User: How can a small protein grip a surface that mixes charges, amides and a few greasy side chains, when water competes for every polar group? The target is bacterial ribonuclease H, and the binder is a 92-residue minibinder.

Target sequence: MRHQVFCDGASRSNPGDASIGVSILLDGKEVHAISKKIGIATNNEAEYQALIDGLNFCIDNSIKEIDVFLDSNLVVEQVNKNYKVKAENLKVLNSKVDELIEEFNFIEINHVYREENKRADQLANMALDK

Starting binder: EEEEDEEEDDDEEQEPYEYDPDEMEAIRQIRRLLRPESSPEASDEEFRRAMAPLRFILRRLKAQGGDSARYARLRFLIRRAQRRYRARRRAQ

Modelled complex:
């Protein structure tokens, strides 16, 4: 039985006031949600931070088998080692994700289109509007 | 109305890794074995054989110091592939 983790980051500008949204499902039902501001960040930094916070929640709750979904193709391809990480700020975040992934017994990082990531987007925007 | 992709332009950040030919072939074989729709009974030996070229390269890089980005990347790929393979087998 695997949890599904949907992640999205948002910012008012690139960089700007930023936030994250994470929706964690078990058997199609949301069992946890994250909606919080993260300060000033670029869009890519916010996407990475949403992933990091989602992974940390799972680790902290002994959830070791997950499918993760993001609508950022860049983040997905970098985490899966298909793309290089060139920007120094993204290297730091990518390295943190690598460390967190080692804690899981099963983890897949998948791209989804924006229309399939609506709840995480909603959570991020809710935090940004506060 | 028309739905527009509001992409942040990260063209310079979107650069694929260039694996050498032996690495690329091994990666392709491992991905084939891990596909959800592939034949489910790749034996442990078949998976180990597909992993062997990457493990060989990793051992050589470790002998040369083991601190290179290439070493870290290959180590990550090998460990993740093995975990995914074992988890898929247990789920069946």
């Amino acid at each position: 039985m695997r949890h599904q983790v949907f992640c999205d980051g948002a910012s008012r500008s690139n960089p700007g006031d930023a936030s994250i949204g994470v929706s964690i499902l078990l058997d199609g039902k949301e069992v946890h949600a994250i909606s919080k501001k993260i300060g000033i960040a670029t869009n890519n930094e916010a996407e990475y931070q949403a992933l990091i916070d989602g992974l940390n929640f799972c680790i902290d709750n002994s959830i070791k088998e997950i499918d993760v979904f993001l609508d950022s193709n860049l983040v997905v391809e970098q985490v899966n080692k298909n793309y290089k990480v060139k920007a120094e700020n993204l290297k730091v975040l990518n390295s943190k994700v690598d460390e967190l992934i080692e804690e899981f017994n099963f983890i897949e990082i998948n791209h989804v289109y924006r229309e399939e990531n609506k709840r995480a987007d909603q959570l991020a925007n809710m935090a940004l509007d506060k | 109305e028309e739905e527009e992709d509001e992409e942040e332009d990260d063209d310079e950040e979107q650069e694929p890794y260039e694996y050498d030919p032996d690495e690329m072939e091994a990666i392709r074989q491992i991905r084939r074995l891990l596909r959800p729709e592939s034949s489910p009974e790749a034996s442990d030996e078949e998976f180990r054989r597909a992993m062997a070229p990457l493990r060989f390269i990793l051992r050589r890089l470790k002998a040369q110091g083991g601190d290179s980005a290439r070493y870290a990347r290959l180590r990550f790929l090998i460990r993740r592939a093995q975990r995914r393979y074992r988890a898929r087998r247990r789920a069946q």

Expert: It has to replace that water with well-matched partners. The binder's acidic first helix and following loop lie along target Lys81 to Ala87, while its arginine-rich fourth helix reaches target Asp98 to Glu108. All structures and binding effects here are predictions, and none of these binders has been made or tested.

User: What does the mutant Y19T/L77I do?

Expert: It is predicted to be neutral, so the parent sequence stays. Binder Tyr19, in the first loop, hydrogen-bonds to the backbone of target Lys81, and Leu77 in helix 4 rests against that lysine. Threonine is shorter and isoleucine differently branched, but the mutant has no reliable pose, so the tie says little about these contacts.

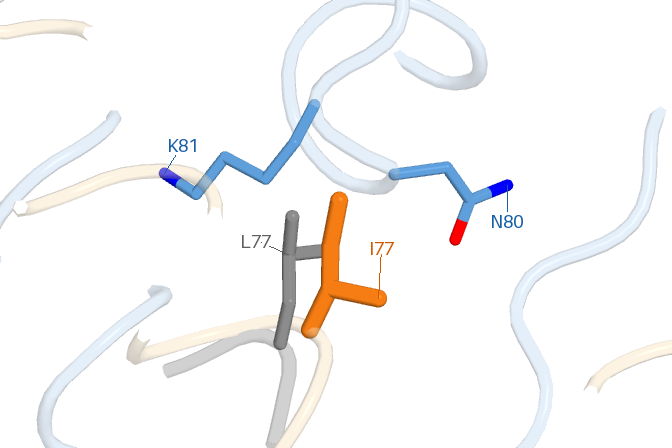
L77I near target Asn80 and Lys81, with the old side chain gray, the new one orange and target residues blue. Each close-up shows one of several predicted models, with close polar atoms joined by dashes; the text follows the consensus of the predictions, so the two can differ.

User: And E6D/L34H?

Expert: Predicted binding is stronger, and this becomes the parent sequence. Neither binder position, 6 in helix 1 or 34 in helix 2, touches the target consistently before or after. Binder Arg80 gains a contact with target Ile101, but the contacts don't show which change matters or why.

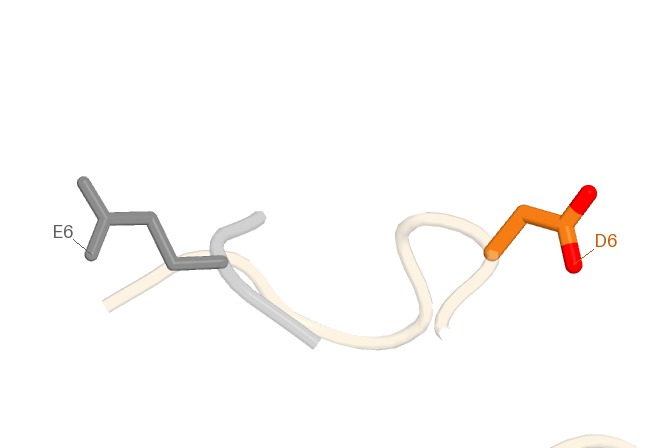
E6D, with the old binder laid onto the new pose and no target residue close enough to draw.

User: What about Y17F/L58F?

Expert: This mutant is predicted to bind far worse and is dropped. Binder Tyr17, in the first loop, lies against target Lys81, Tyr83 and Lys84 and shares a backbone hydrogen bond with Asn82. Leu58 in helix 3 makes no lasting target contact. One change removes a hydroxyl and the other adds bulk, but with no dependable pose, neither can be singled out.

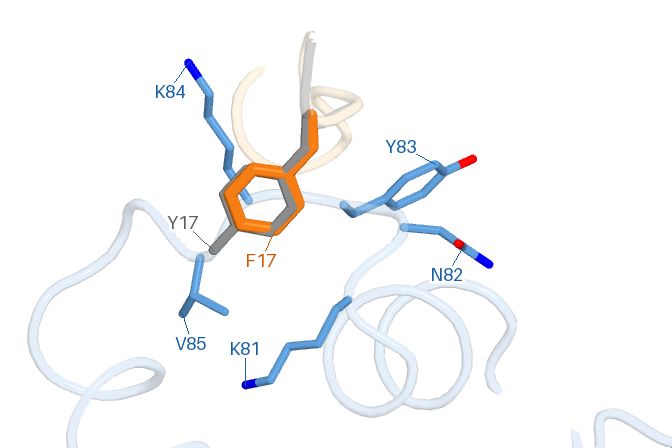
Y17F beside target Lys81 to Val85.

User: How does Y17F fare in E4D/Y17F?

Expert: The pair is predicted to be severely damaging and is not kept. Binder Glu4 in helix 1 has no regular target partner, and aspartate preserves its charge. Suspicion falls on the shared Y17F, though it is not isolated, and no trustworthy pose shows what happens to the ring.

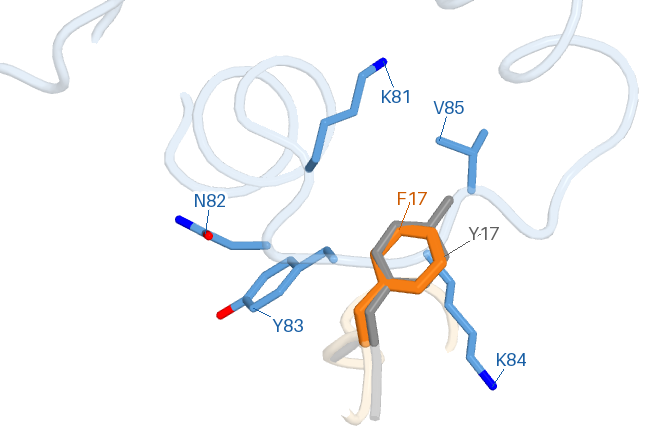
Y17F and the target stretch from Lys81 to Val85.

User: What happens with E13I/E15Y?

Expert: Predicted binding is much weaker, with no clear pose, so both glutamates stay. Binder Glu13 in helix 1 nestles against target Leu74 and Leu90 and hydrogen-bonds to Gln78 and the backbone of Lys86 and Ala87. Glu15, in the loop, forms salt bridges with target Lys84 and Lys86. Isoleucine offers no side-chain hydrogen bonds and tyrosine no negative charge, so either loss could explain the result.

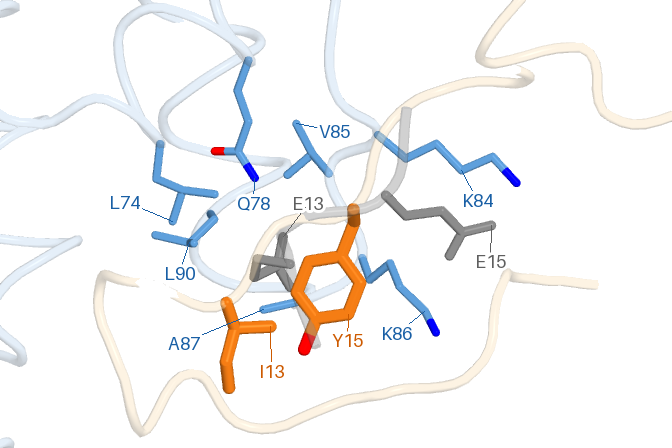
E13I and E15Y among target Leu74, Gln78, Lys84, Lys86, Ala87 and Leu90.

User: And D10N/F76Y?

Expert: They are predicted to destabilize the complex greatly and are discarded. Binder Asp10 in helix 1 hydrogen-bonds to target Asn44, while Phe76 in helix 4 sits against target Lys81, Asp98 and Ile101. Losing the charge may weaken that bond, or the added hydroxyl may crowd the ring's site. The mutant's pose is too uncertain to tell.

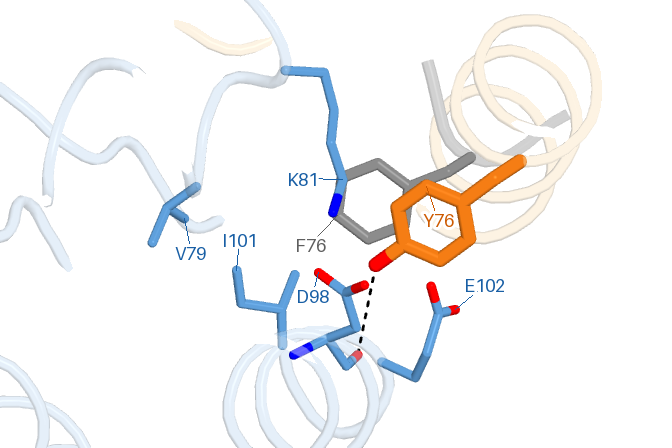
F76Y near target Val79, Lys81, Asp98, Ile101 and Glu102.

User: What does Y17F/S38R/R83H give?

Expert: A mutant predicted to bind far worse, leaving the parent sequence unchanged. Binder Ser38, in the loop after helix 2, has no stable target contact. Arg83 in helix 4 touches target Asn105 and forms a salt bridge with Glu102, which a mostly uncharged histidine would be unlikely to keep. Without a credible pose, the three effects cannot be separated.

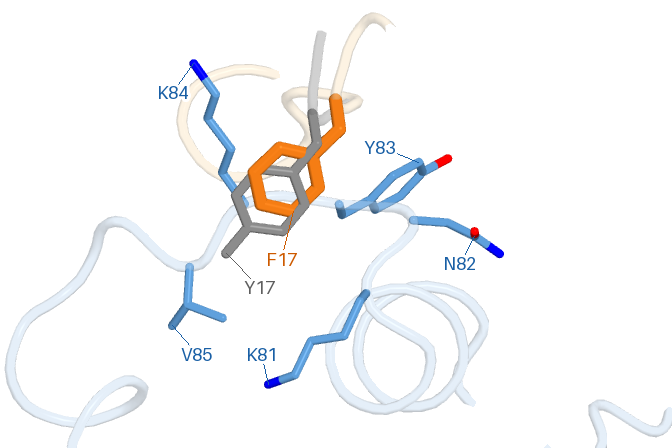
Y17F shown with target Lys81 to Val85.

User: How about E12M/P16D?

Expert: This is predicted to be strongly deleterious and is set aside. Binder Glu12 in helix 1 only grazes target Lys86, whereas Pro16 in the loop leans on target Tyr83. Proline stiffens a loop and gives an aromatic ring a nonpolar partner, and aspartate does neither. That is a plausible cause, but no pose is reliable and methionine also removes a charge.

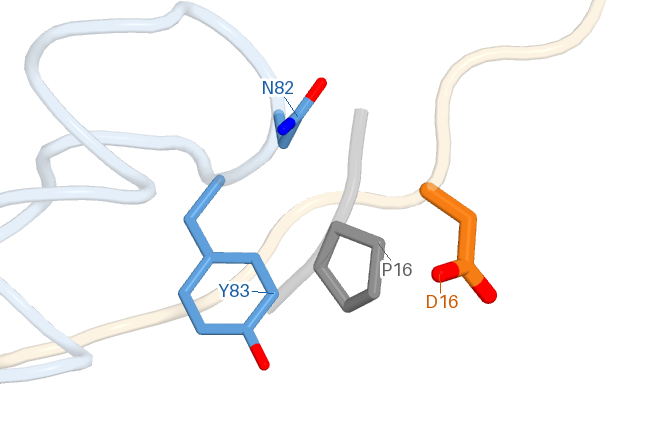
P16D near target Asn82 and Tyr83, with the mutant laid onto the earlier design's pose.

User: What about S38R/R73A?

Expert: The pair is predicted to be beneficial and joins the parent sequence. Binder Arg38 makes no persistent target contact. In helix 4, Ala73 touches target Lys81 as Arg73 does, so removing a positive charge beside that lysine may help. Elsewhere, binder Ala87 moves from target Phe106 to Asn105, and the binder's Arg80 and Arg83 lose their Ile101 contact and Glu102 salt bridge, respectively. That bridge seems dispensable.

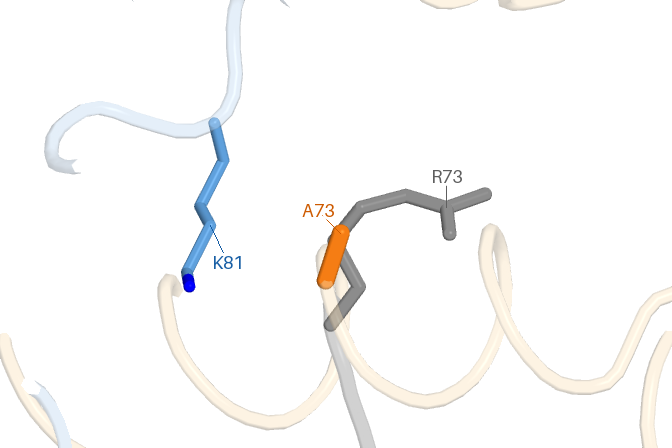
R73A next to target Lys81.

User: And D9T/Y19Q?

Expert: Predicted binding is far weaker, so neither change is kept. In the parent sequence, binder Asp9 in helix 1 hydrogen-bonds to target Asn14, and Tyr19 to the backbone of target Lys81. The replacements are polar but may lack the charge or reach for these bonds. No convincing pose confirms this.

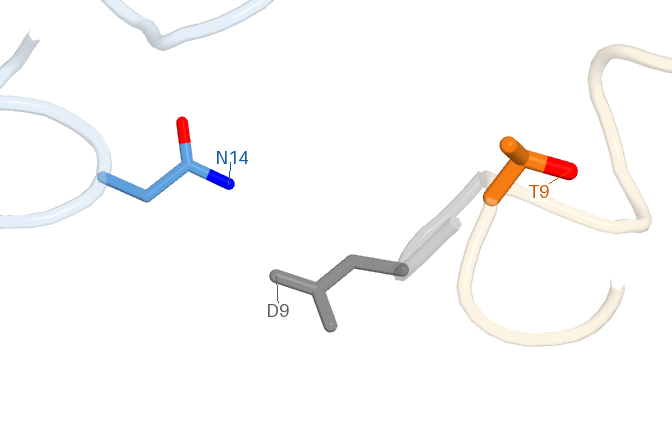
D9T near target Asn14, with the mutant laid onto the earlier design's pose.

User: What does A73V/R83Y do?

Expert: It is predicted to be very damaging and is dropped. Binder Ala73 touches target Lys81, and Arg83 contacts target Phe104 and hydrogen-bonds to the backbone of Glu102. Branched valine suits a helix less well than alanine, and a tyrosine ring may fit poorly at 83, but the pose is unresolved.

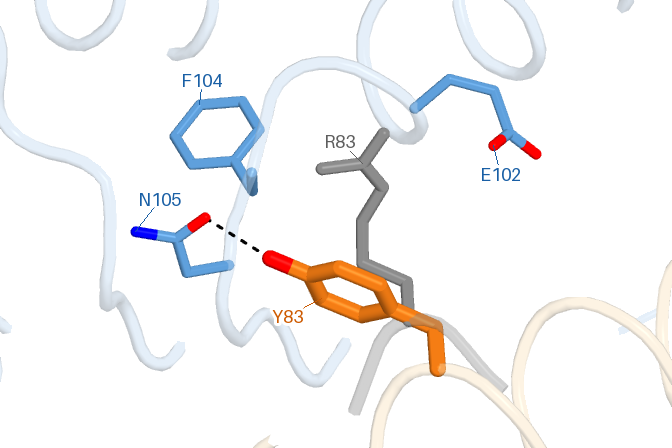
R83Y near target Glu102, Phe104 and Asn105.

User: How does Y17F/A69E fare?

Expert: It is predicted to bind better and becomes the parent sequence. Binder Phe17 keeps the contacts with target Lys81, Tyr83 and Lys84 and the backbone bond to Asn82, so the hydroxyl is unnecessary here. In helix 4, Glu69 reaches target Lys84, which Ala69 does not, placing an acid by a lysine. The earlier losses with Y17F may therefore reflect its companions or the different parent sequence.

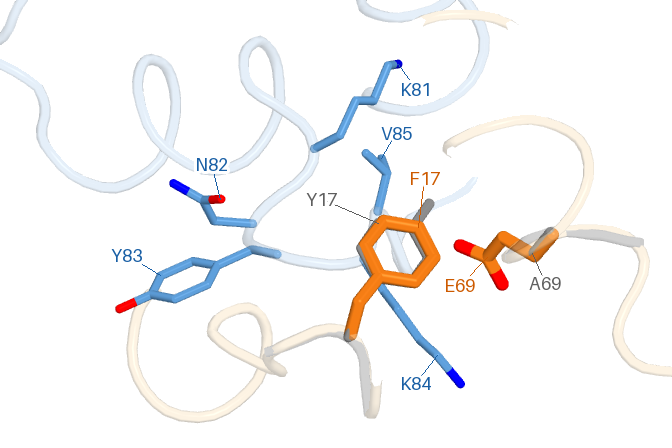
Y17F and A69E around target Lys81 to Val85.

User: What about E12G/E37L?

Expert: These changes are predicted to be tolerated, with no gain, and are not adopted. Binder Gly12 loses Glu12's backbone bond to target Lys86 and just brushes Asn44 and Leu74. Loop position 37 has no consistent target contact either way. The pose shifts: binder Asp11 gains hydrogen bonds to target Thr42 and Asn44, while Glu13 loses its links to Leu74, Gln78 and the Lys86 backbone. The gains may offset the losses.

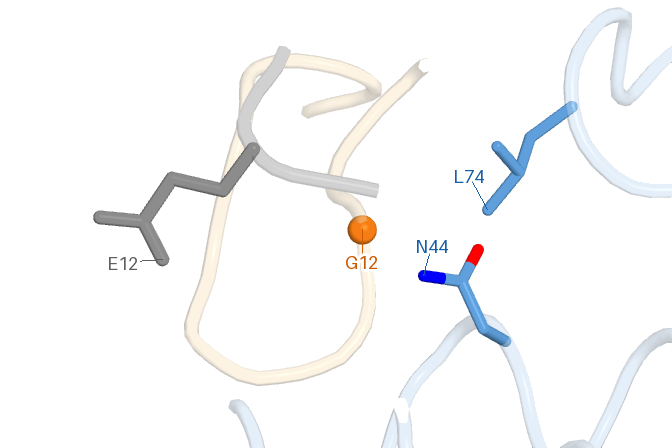
E12G near target Asn44 and Leu74, with the old binder laid onto the new pose.

User: And D10G/Y19F?

Expert: This mutant is predicted to bind worse and is discarded. Binder Gly10 cannot make Asp10's bond to target Asn44 and hardly meets Leu74. Phe19 lacks the hydroxyl for the target Lys81 backbone and only skims that residue. A new salt bridge from binder Glu69 to target Lys84 apparently fails to compensate.

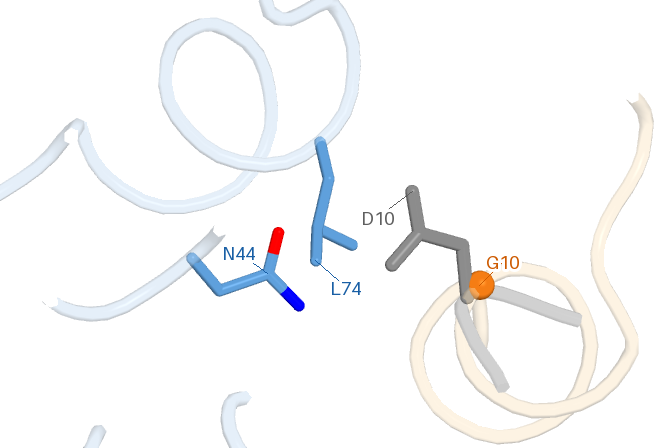
D10G near target Asn44 and Leu74.

User: What happens with D22L/E25R?

Expert: The effect is predicted to be neutral, and the parent sequence stands. Both binder positions lie in helix 2 without lasting target contacts before or after, which probably explains why so large a shift in charge matters little.

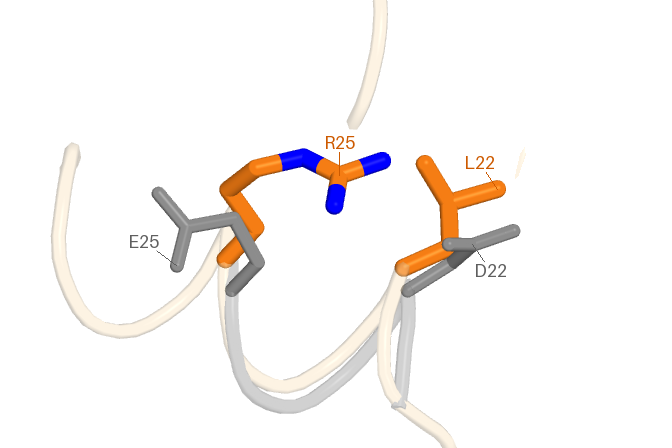
D22L and E25R, with no target residue close enough to draw.

User: How about E15D/L77D?

Expert: Predicted binding is much weaker, and both changes are rejected. Aspartate keeps binder Glu15's charge but may be too short to bridge target Lys84 and Lys86. At binder position 77, it replaces leucine's nonpolar contact with target Lys81 by a charge that is costly to bury. Both explanations are tentative, as no firm pose emerges.

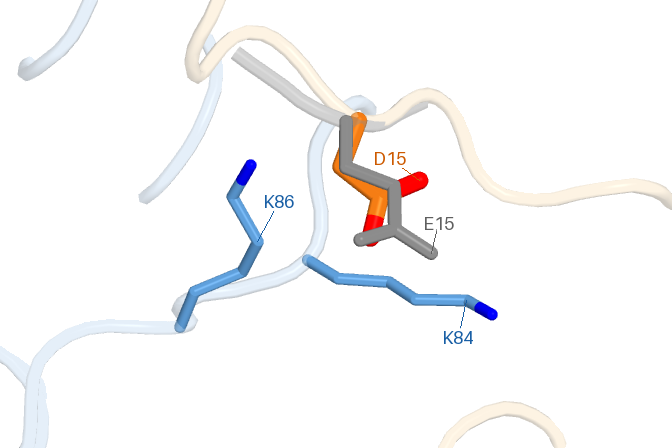
E15D near target Lys84 and Lys86.

User: What does D5P/R83H/R84T do?

Expert: It is predicted to be advantageous and is carried forward. Binder position 5 in helix 1 has no regular target contact either way. In helix 4, His83 keeps the bond to the target Glu102 backbone and trades a Phe104 contact for a hydrogen bond to Asn105. Thr84 only brushes target Asn105 and Phe106, whereas Arg84 lies against Phe106. Binder His34 and Arg35 now meet target Glu108, and Phe17 touches Asn82, while Arg80 loses a bond to the Ile107 backbone. Shorter side chains may let helix 2 approach, though no single change is isolated.

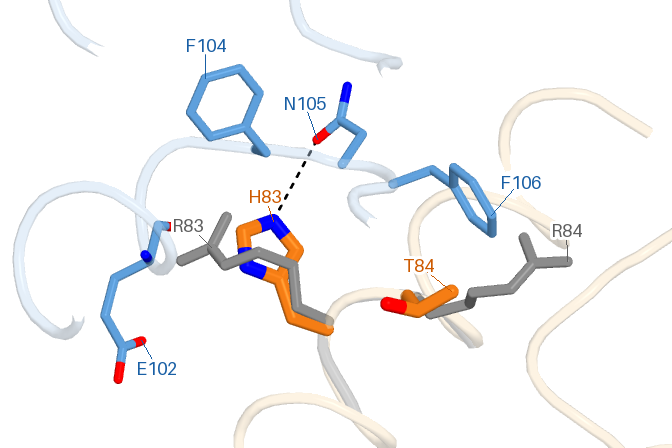
R83H and R84T near target Glu102, Phe104, Asn105 and Phe106.

User: Which design is best overall?

Expert: That mutant, which is predicted to bind far better than the start and has a confidently modelled interface. It carries D5P/E6D/Y17F/L34H/S38R/A69E/R73A/R83H/R84T.

Final binder: EEEEPDEEDDDEEQEPFEYDPDEMEAIRQIRRLHRPERSPEASDEEFRRAMAPLRFILRRLKAQGGDSERYAALRFLIRRAQHTYRARRRAQ

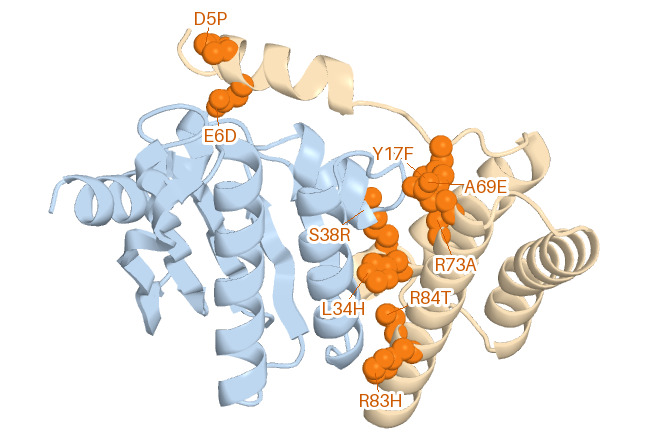
The final complex, with the target pale blue, the binder pale orange and side chains that differ from the start as orange spheres.

User: So what does this target want from a binder?

Expert: The predictions favor acidic residues along helix 1 and its loop: Asp6, Asp9 and Asp10 for target Asn43, Asn14 and Asn44, Glu13 for Gln78 and nearby backbone, and Glu15 for Lys84 and Lys86. Around target Lys81 to Lys84, they favor binder Pro16, an aromatic ring at 17, the hydroxyl of Tyr19, and nonpolar Ala73, Phe76 and Leu77.

Farther along, binder Arg79 pairs with target Glu102, Arg80 and His83 bond to target backbone, His34 lies against target Phe106 and Glu108, and Arg35 pairs with target Asp67 and Glu108.

The predictions argue against stripping or shortening the acids at binder positions 9, 10, 13 and 15, putting charge at 16 or 77, or placing tyrosine at 76 or 83. Each warning comes from combined changes, and R83H and Y17F show how much the outcome can depend on the surrounding sequence.